The target was a lysozyme inhibitor LprI-like N-terminal domain-containing protein from Gammaproteobacteria.

Target sequence: MTPCGDEEPELVNNMKMKYGAVLLSSLLTTSVLATSGEIDCAKAATNYEVNHCASIELEQAQEELQRYLKTSLDLNQDDRELSQAILNAQQSWEQYYEAHCQAILTKWREGTIRTTMVLTCKTQLTKLRTHELWASFLTYVDNTSPELPEPQM

Starting minibinder sequence: SKEDKLDELDDALTRATEAYLEDDGKVVDVKGASDEELSEIYKSVLSKDNPDGRQHLIIFLKRYLEDNGLSIDDVKNDKNSRLSIFMRALQ

Predicted complex (target, then binder):
């Protein structure tokens, strides 16, 4: 009588703790379980959950910006004057980005939602900048397919 | 589906309101509130004299609607009485 130990395969251990861990009498009590690892961002409700999900969105937007910036620079690496101009513009954008979202933080400084507002500000500006790089440097005036797809706004 | 996301909205809004109140130092059982109690809770949190709470829940609602492909009209047309109580207090 020995099943190969298939019990709840579970699956349950790492992936399943994300779904409300099985265990069990004693483990359930201890597992208050990294609840942060089980946030469903479609249902985020508390400040912690909303800010966690907004931070992930910002990180993804920043990774996308870096990918589009790198591609813009790589395609133009033989034109040093243009490559330097792209870098200088990016540096100026970064200064604007920090200053503008600092103004948003200042507007909301007494509000419990202030962190969410800053994260949203940064994500929106980052997505807009990625689109500017794409439109300016990664498209062609003829029908040649762009080097990267039009980024999501 | 939209219906599923609207069914879940009341639960999410309840959790957001309890969390907001807990951060404000108040322990309130919004989930277990009667309709009359819920109306008074939302009137208090959404009061123009409480701009932090009002903005907190308005921004929560806007984000929920965007993330779930819903409009404010979807909420207004839903039959859930607890959502109706929230919408009346918001206005």
């Amino acid at each position: 009588m020995t099943p190969c130990g298939d019990e709840e395969p579970e699956l349950v251990n790492n992936m399943k703790m994300k779904y409300g861990a099985v265990l069990l009498s004693s483990l359930l009590t201890t597992s208050v379980l990294a609840t942060s690892g089980e946030i469903d961002c479609a249902k985020a409700a508390t400040n912690y959950e909303v800010n966690h999900c907004a931070s992930i969105e910002l990180e993804q937007a920043q990774e996308e910006l870096q990918r589009y910036l790198k591609t813009s620079l790589d395609l133009n690496q033989d034109d040093r004057e243009l490559s330097q101009a792209i870098l200088n513009a990016q540096q100026s954008w970064e200064q604007y980005y920090e200053a503008h979202c600092q103004a948003i933080l200042t507007k909301w400084r007494e509000g419990t939602i202030r962190t969410t507002m800053v994260l949203t500000c940064k994500t929106q500006l980052t997505k807009l900048r990625t689109h500017e790089l794409w439109a300016s440097f990664l498209t062609y005036v003829d029908n040649t397919s762009p080097e990267l797809p039009e980024p999501q706004m | 589906s939209k219906e599923d996301k609207l069914d879940e909205l009341d639960d999410a809004l309840t959790r957001a309101t309890e969390a907001y109140l807990e951060d404000d130092g108040k322990v309130v059982d919004v989930k277990g509130a009667s309709d009359e109690e819920l109306s008074e809770i939302y009137k208090s949190v959404l009061s123009k004299d409480n701009p932090d709470g009002r903005q907190h829940l308005i921004i929560f609602l806007k984000r929920y609607l965007e993330d779930n492909g819903l409009s404010i009209d979807d909420v207004k047309n839903d039959k859930n009485s607890r959502l109706s109580i929230f919408m009346r207090a918001l206005q």

All structures and outcomes were computed predictions, and none was confirmed by experiment.

## Design 1: R15F

Binder Arg15, in helix 1, formed a salt bridge with target Glu49, hydrogen-bonded to the Lys43 backbone and rested against Ala45. R15F was predicted to hurt binding relative to the starting design, which remained the current lead. No reliable pose emerged, plausibly because phenylalanine could supply neither polar interaction.

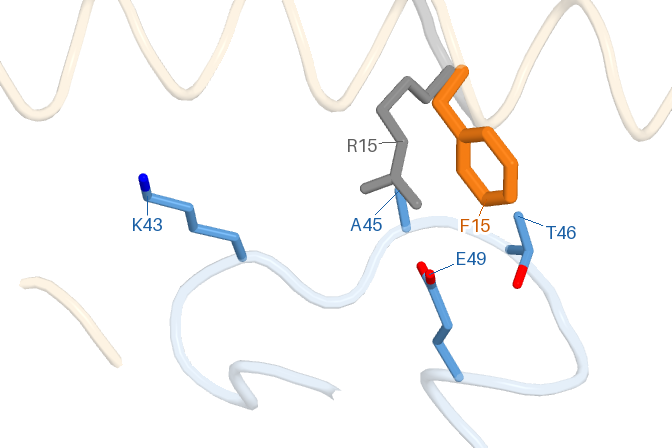
R15F overlaid on the earlier pose, with the old side chain gray, the new one orange and target Lys43, Ala45, Thr46 and Glu49 blue. These views use one predicted model apiece and draw its polar contacts as dashes; the text goes by what most predictions agree on, which may be fewer bonds.

## Design 2: D52I

Binder Asp52, in helix 3, lay against target loop residues Gly111 and Thr112, hydrogen-bonding to the latter's backbone and side chain. On this prediction, D52I made binding weaker. The binder's placement became uncertain, probably because an isoleucine side chain cannot accept hydrogen bonds.

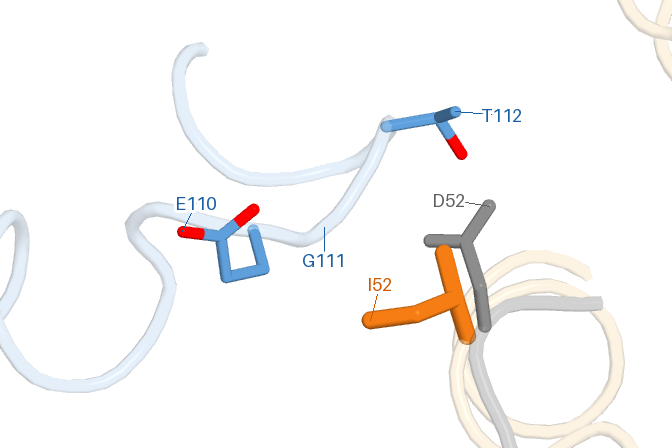
D52I overlaid on the earlier pose, beside target Glu110, Gly111 and Thr112.

## Design 3: D23H

Binder Asp23, in helix 1, only grazed target Asn47. D23H weakened predicted binding and left no dependable pose. So marginal a contact did not explain the loss.

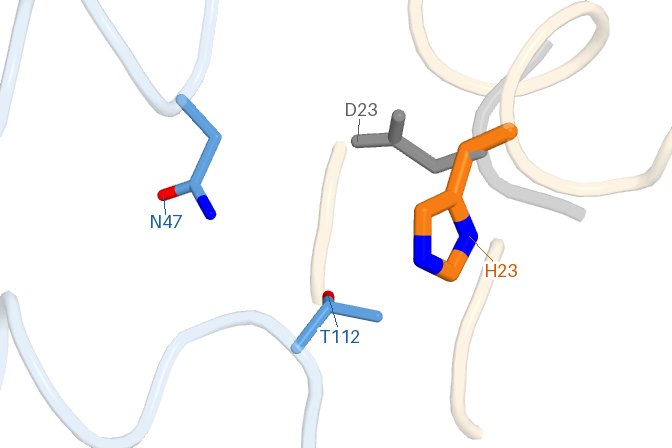
D23H with target Asn47 and Thr112.

## Design 4: D52S

D52S put a small polar residue where binder Asp52 gripped the target's Gly111–Thr112 loop. The variant was expected to bind less avidly than the current lead. It could not be placed reliably, suggesting that a hydroxyl lacked the reach or charge of the carboxylate.

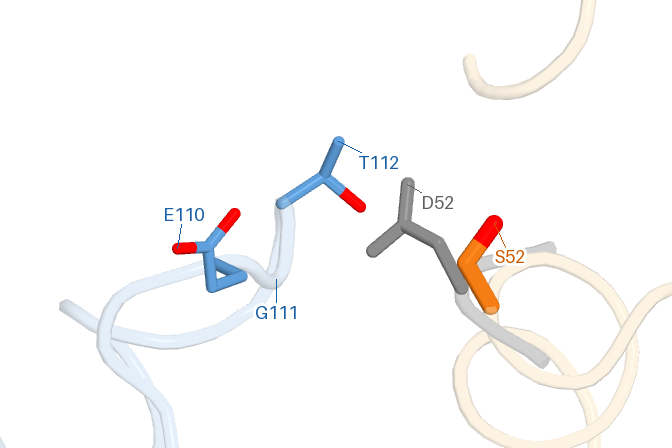
D52S with target Glu110, Gly111 and Thr112.

## Design 5: R63G

Binder Arg63, in helix 3, touched target Val50 and formed a salt bridge with Glu57. With R63G, the modelled complex seemed more loosely bound. Its arrangement was uncertain, perhaps because glycine removed both interactions and made the helix more flexible.

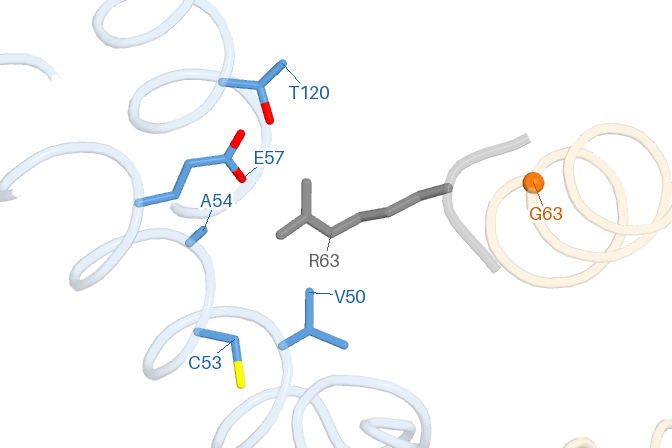
R63G with target Val50, Cys53, Ala54 and Glu57.

## Design 6: Y20N

Y20N replaced binder Tyr20, a helix 1 residue that brushed target Thr112. The mutation hurt computed binding, and no convincing pose resulted. The ring may have supported the binder's own structure, but its faint target contact offered no explanation.

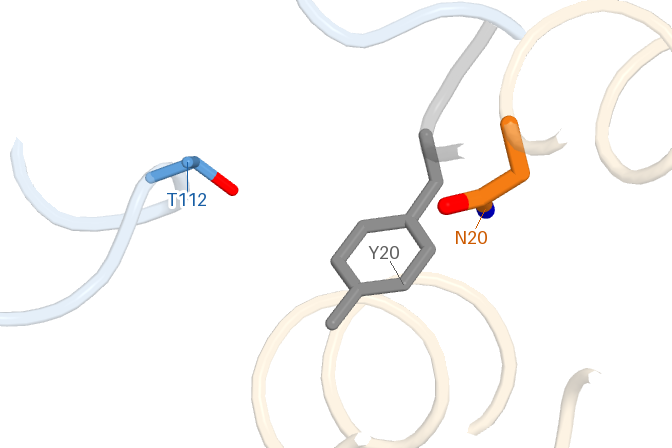
Y20N with target Thr112.

## Design 7: D67G

Binder Asp67, in helix 3, sat near target Glu57, another acidic residue. D67G was predicted to make binding far stronger, and this design became the current lead. Gly67 made no persistent target contact, while binder Tyr20 and His56 settled against target Thr112. Relief of repulsion between the carboxylates was the likely cause.

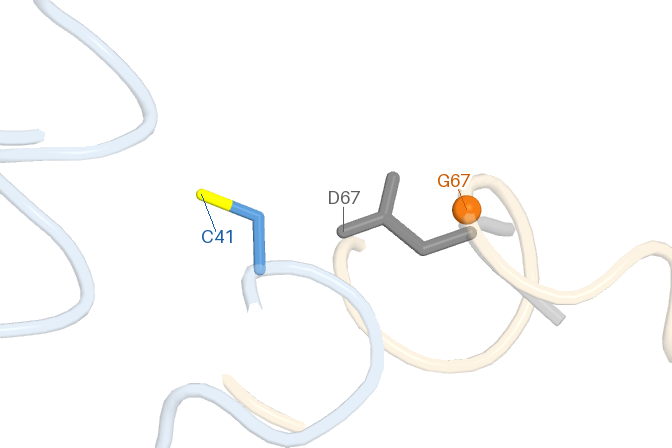
D67G with target Cys41.

## Design 8: H56T

Binder His56, in helix 3, hydrogen-bonded to target Thr112 and lay against both it and Ile113. H56T had essentially no effect on predicted binding and was not retained. Thr56 kept only the Ile113 contact. Gains elsewhere, including a hydrogen bond from binder Asp52 to the target Ile113 backbone, may have offset losses such as binder Ile59's contact with target Met117.

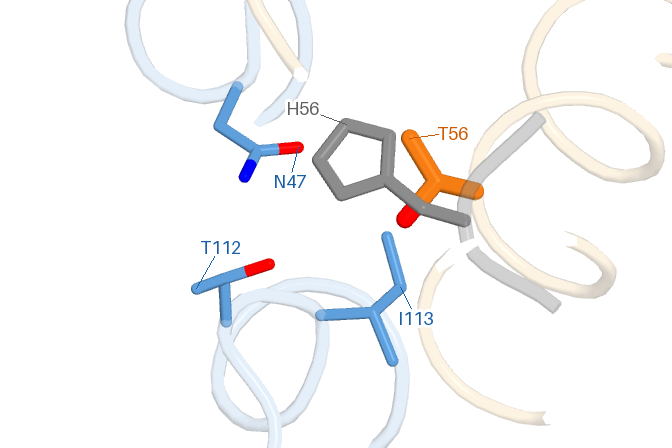
H56T with target Asn47, Thr112 and Ile113.

## Design 9: D52M

D52M placed a flexible, nonpolar side chain where binder Asp52 contacted target Gly111 and hydrogen-bonded to Thr112. The variant was expected to bind far less avidly than the current lead and had no trustworthy pose. Together with the isoleucine and serine results, this implied that the loop favored the carboxylate itself.

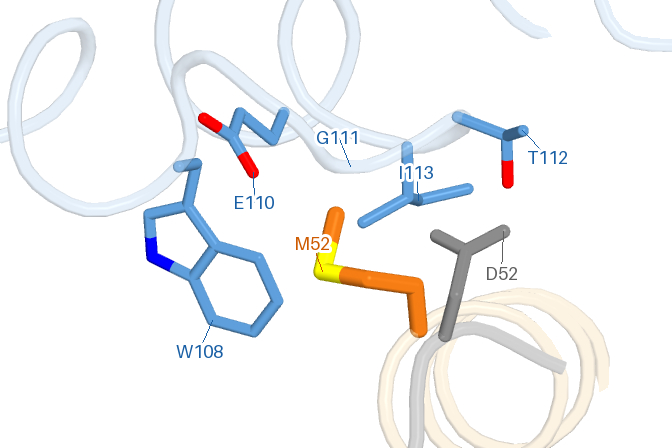
D52M overlaid on the earlier pose, beside target Trp108, Gly111, Thr112 and Ile113.

## Design 10: E8K

Binder Glu8, in helix 1, lay along target Lys43 and formed a salt bridge with it. With E8K, the modelled complex seemed far more loosely bound. Binder Lys8 placed a positive charge beside target Lys43, and binder Arg15 lost its hydrogen bond to that residue's backbone. Repulsion probably outweighed the contacts gained elsewhere.

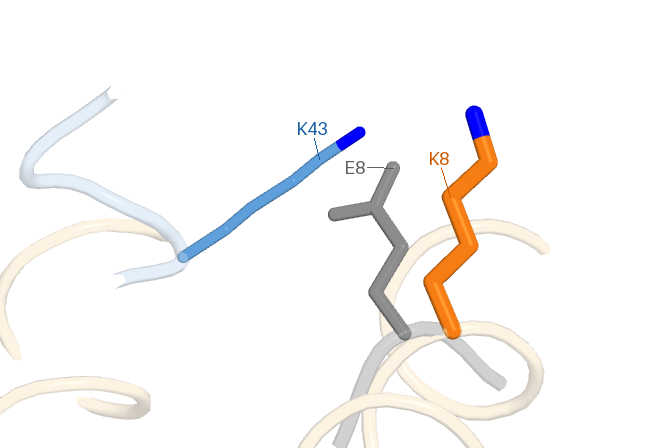
E8K with target Lys43.

## Design 11: A12V

A12V enlarged binder Ala12, in helix 1, which scarcely reached target Lys43 and Ala45. It helped predicted binding and joined D67G in the current lead. Val12 fitted against both residues, and binder Phe60 gained contacts with target Thr46, Asn47 and Val50. Better packing apparently outweighed losses that included the salt bridge from binder Glu8.

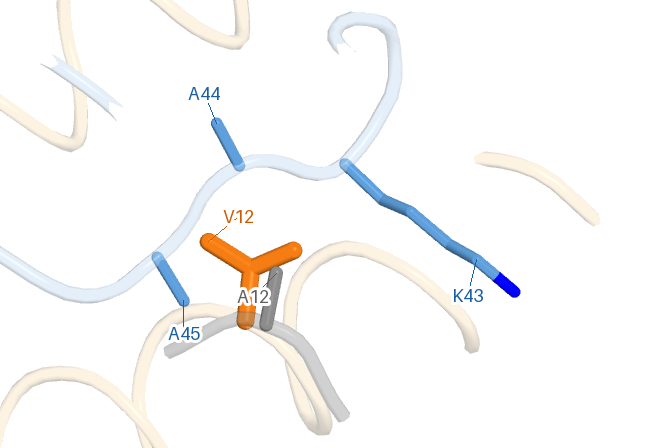
A12V with target Lys43, Ala44 and Ala45.

## Design 12: H56I

In the current lead, binder His56 hydrogen-bonded to target Thr112 and touched Ile113. On this prediction, H56I made binding far weaker, with no well-defined pose. Threonine, also branched, had been tolerated in an earlier lead, so isoleucine's lack of polarity or its extra bulk beside the branch may have been responsible.

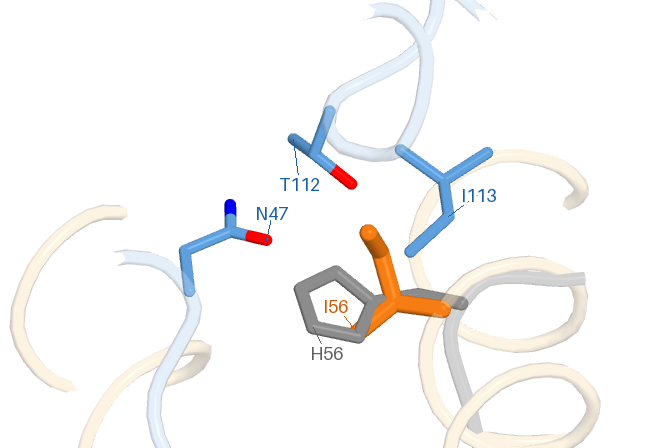
H56I overlaid on the earlier pose, beside target Asn47, Thr112 and Ile113.

## Design 13: Y20K

Binder Tyr20 made only glancing contact with target Thr112 in the current lead. Y20K greatly weakened computed binding. Lys20 did pack against that threonine, so the contacts left the decline unexplained. As with asparagine, loss of the aromatic ring may have mattered.

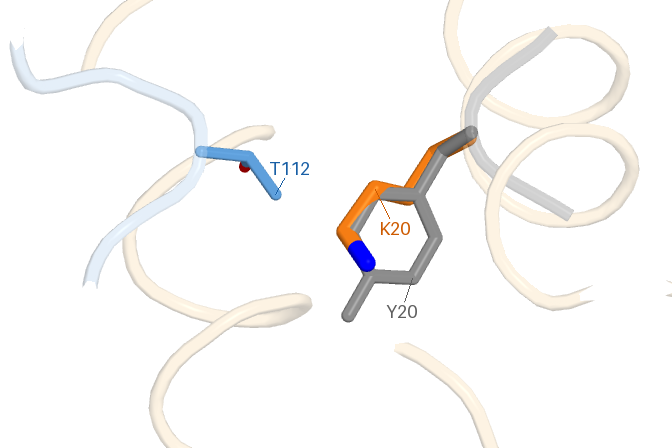
Y20K with target Thr112.

## Design 14: R15K

R15K exchanged one basic residue for another where binder Arg15 touched target Ala45 and paired with Glu49. The variant was expected to bind far less avidly than the current lead. Lys15 kept the Ala45 contact but lost the salt bridge. Taken with R15F, this suggested a need for arginine's reach and hydrogen-bonding geometry as well as its charge.

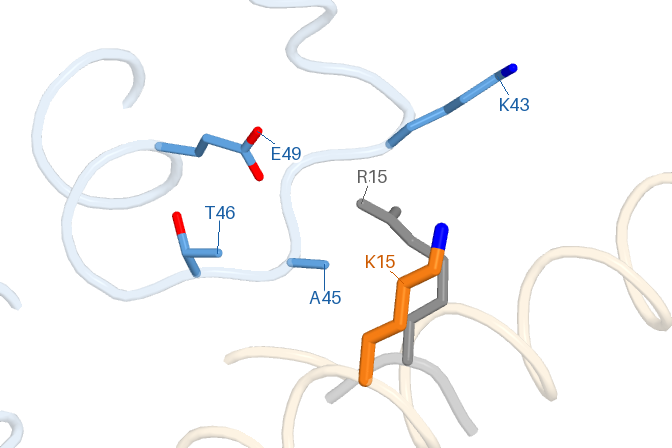
R15K with target Lys43, Ala45, Thr46 and Glu49.

## Design 15: H56F

H56F substituted a phenyl ring for the imidazole of binder His56, which hydrogen-bonded to target Thr112 and contacted Ile113. The modelled complex seemed far more loosely bound. The binder adopted a different pose, with Phe56 against target Ile113, Thr116 and Met117. Like H56I, this suggested that a wholly nonpolar residue here suited the original arrangement poorly.

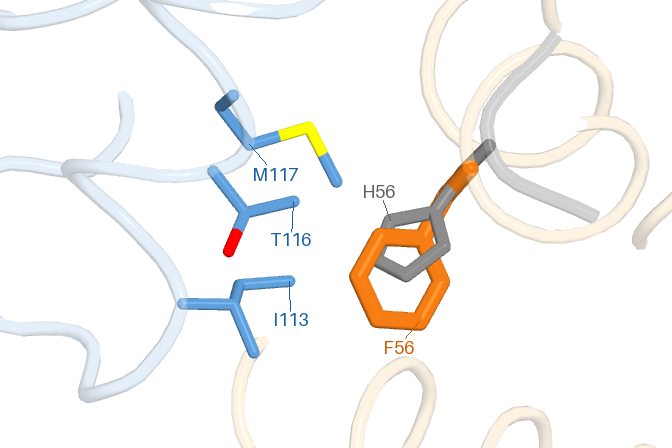
H56F with the old binder overlaid on the new pose, beside target Ile113, Thr116 and Met117.

## Design 16: F60V

F60V shortened binder Phe60, a helix 3 residue touching target Ala45, Thr46, Asn47, Val50 and Ile113. It helped predicted binding and was added to the current lead. Val60 kept only the Ala45 contact, and some contacts elsewhere lapsed. However, binder Glu8 regained its salt bridge with target Lys43, binder Pro51 met target Trp108, and binder Asp52 hydrogen-bonded to the target Ile113 backbone. The smaller side chain may have let both helices seat more favorably.

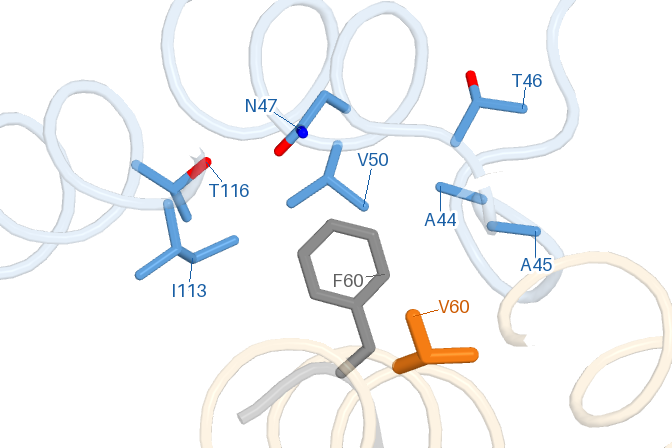
F60V with target Ala45, Thr46, Asn47, Val50 and Ile113.

## Design 17: A19T

Binder Ala19, in helix 1, rested against target Thr46. On this prediction, A19T left binding about the same, and it was not carried forward. Thr19 kept that contact, suggesting room for a slightly larger residue but little use for its hydroxyl.

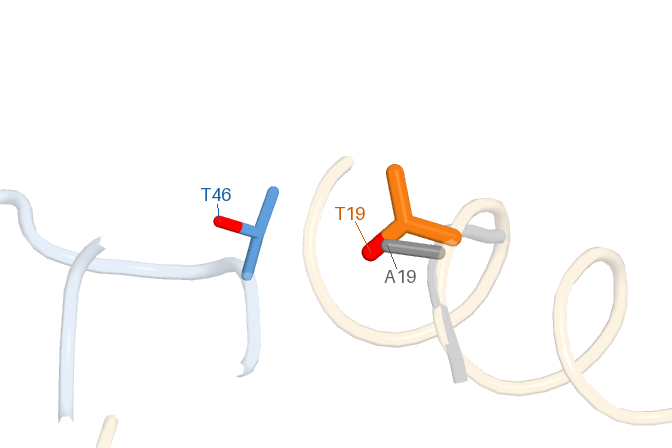
A19T with target Thr46.

## Design 18: D24H

Binder Asp24, in helix 1, had no consistent contact with the target. D24H improved predicted binding and entered the current lead. His24 lay against target Thr112, while binder Asp52 lost its packing there but kept its hydrogen bonds. The imidazole probably helped by giving helix 1 a hold on this loop.

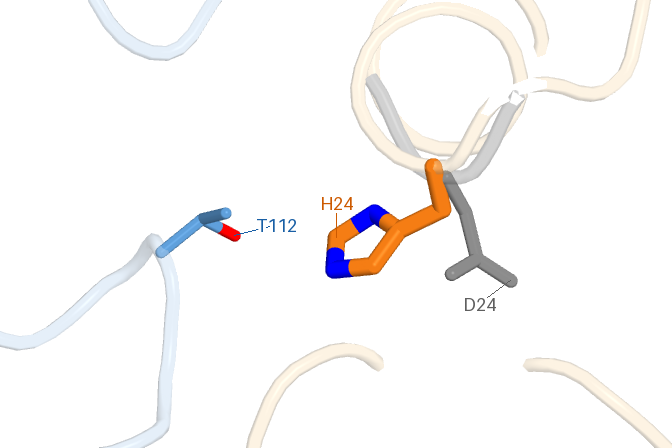
D24H with target Thr112.

## Final design and target preferences

The best design combined A12V, D24H, F60V and D67G. It was predicted to bind far better than the starting design, and its interface was modelled with confidence.

Final sequence: SKEDKLDELDDVLTRATEAYLEDHGKVVDVKGASDEELSEIYKSVLSKDNPDGRQHLIIVLKRYLEGNGLSIDDVKNDKNSRLSIFMRALQ

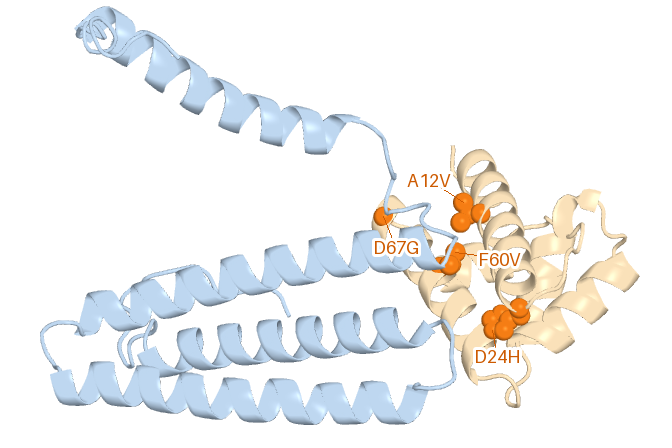
The final complex, with the target pale blue, the binder pale orange and the side chains that differ from the start as orange spheres.

The predictions favored a binder that held two target loops through specific polar interactions. Around the target's Lys43–Thr46 loop, they called for an acid at binder position 8 to pair with target Lys43, and arginine at position 15 to reach target Glu49. At the target's Gly111–Thr112 loop, binder Asp52 outperformed every replacement tried. Near target Glu57, they favored keeping binder Arg63 and removing the acid at position 67.

Around these anchors, the preferred binder residues were valine at 12 and 60, histidine at 24 and tyrosine at 20. Alanine or threonine served at 19, and polar histidine or threonine at 56. Binder Pro51, Gln55 and Ile59 together covered target Trp108, Ile113, Thr116 and Met117, although these positions were never varied.

The predictions disfavored like charges beside target Lys43 or Glu57, nonpolar residues at binder positions 52 and 56, and a bulky ring at 60. They also argued against lysine in place of binder Arg15 and against treating binder Tyr20 and Asp23 as freely replaceable merely because their target contacts were faint.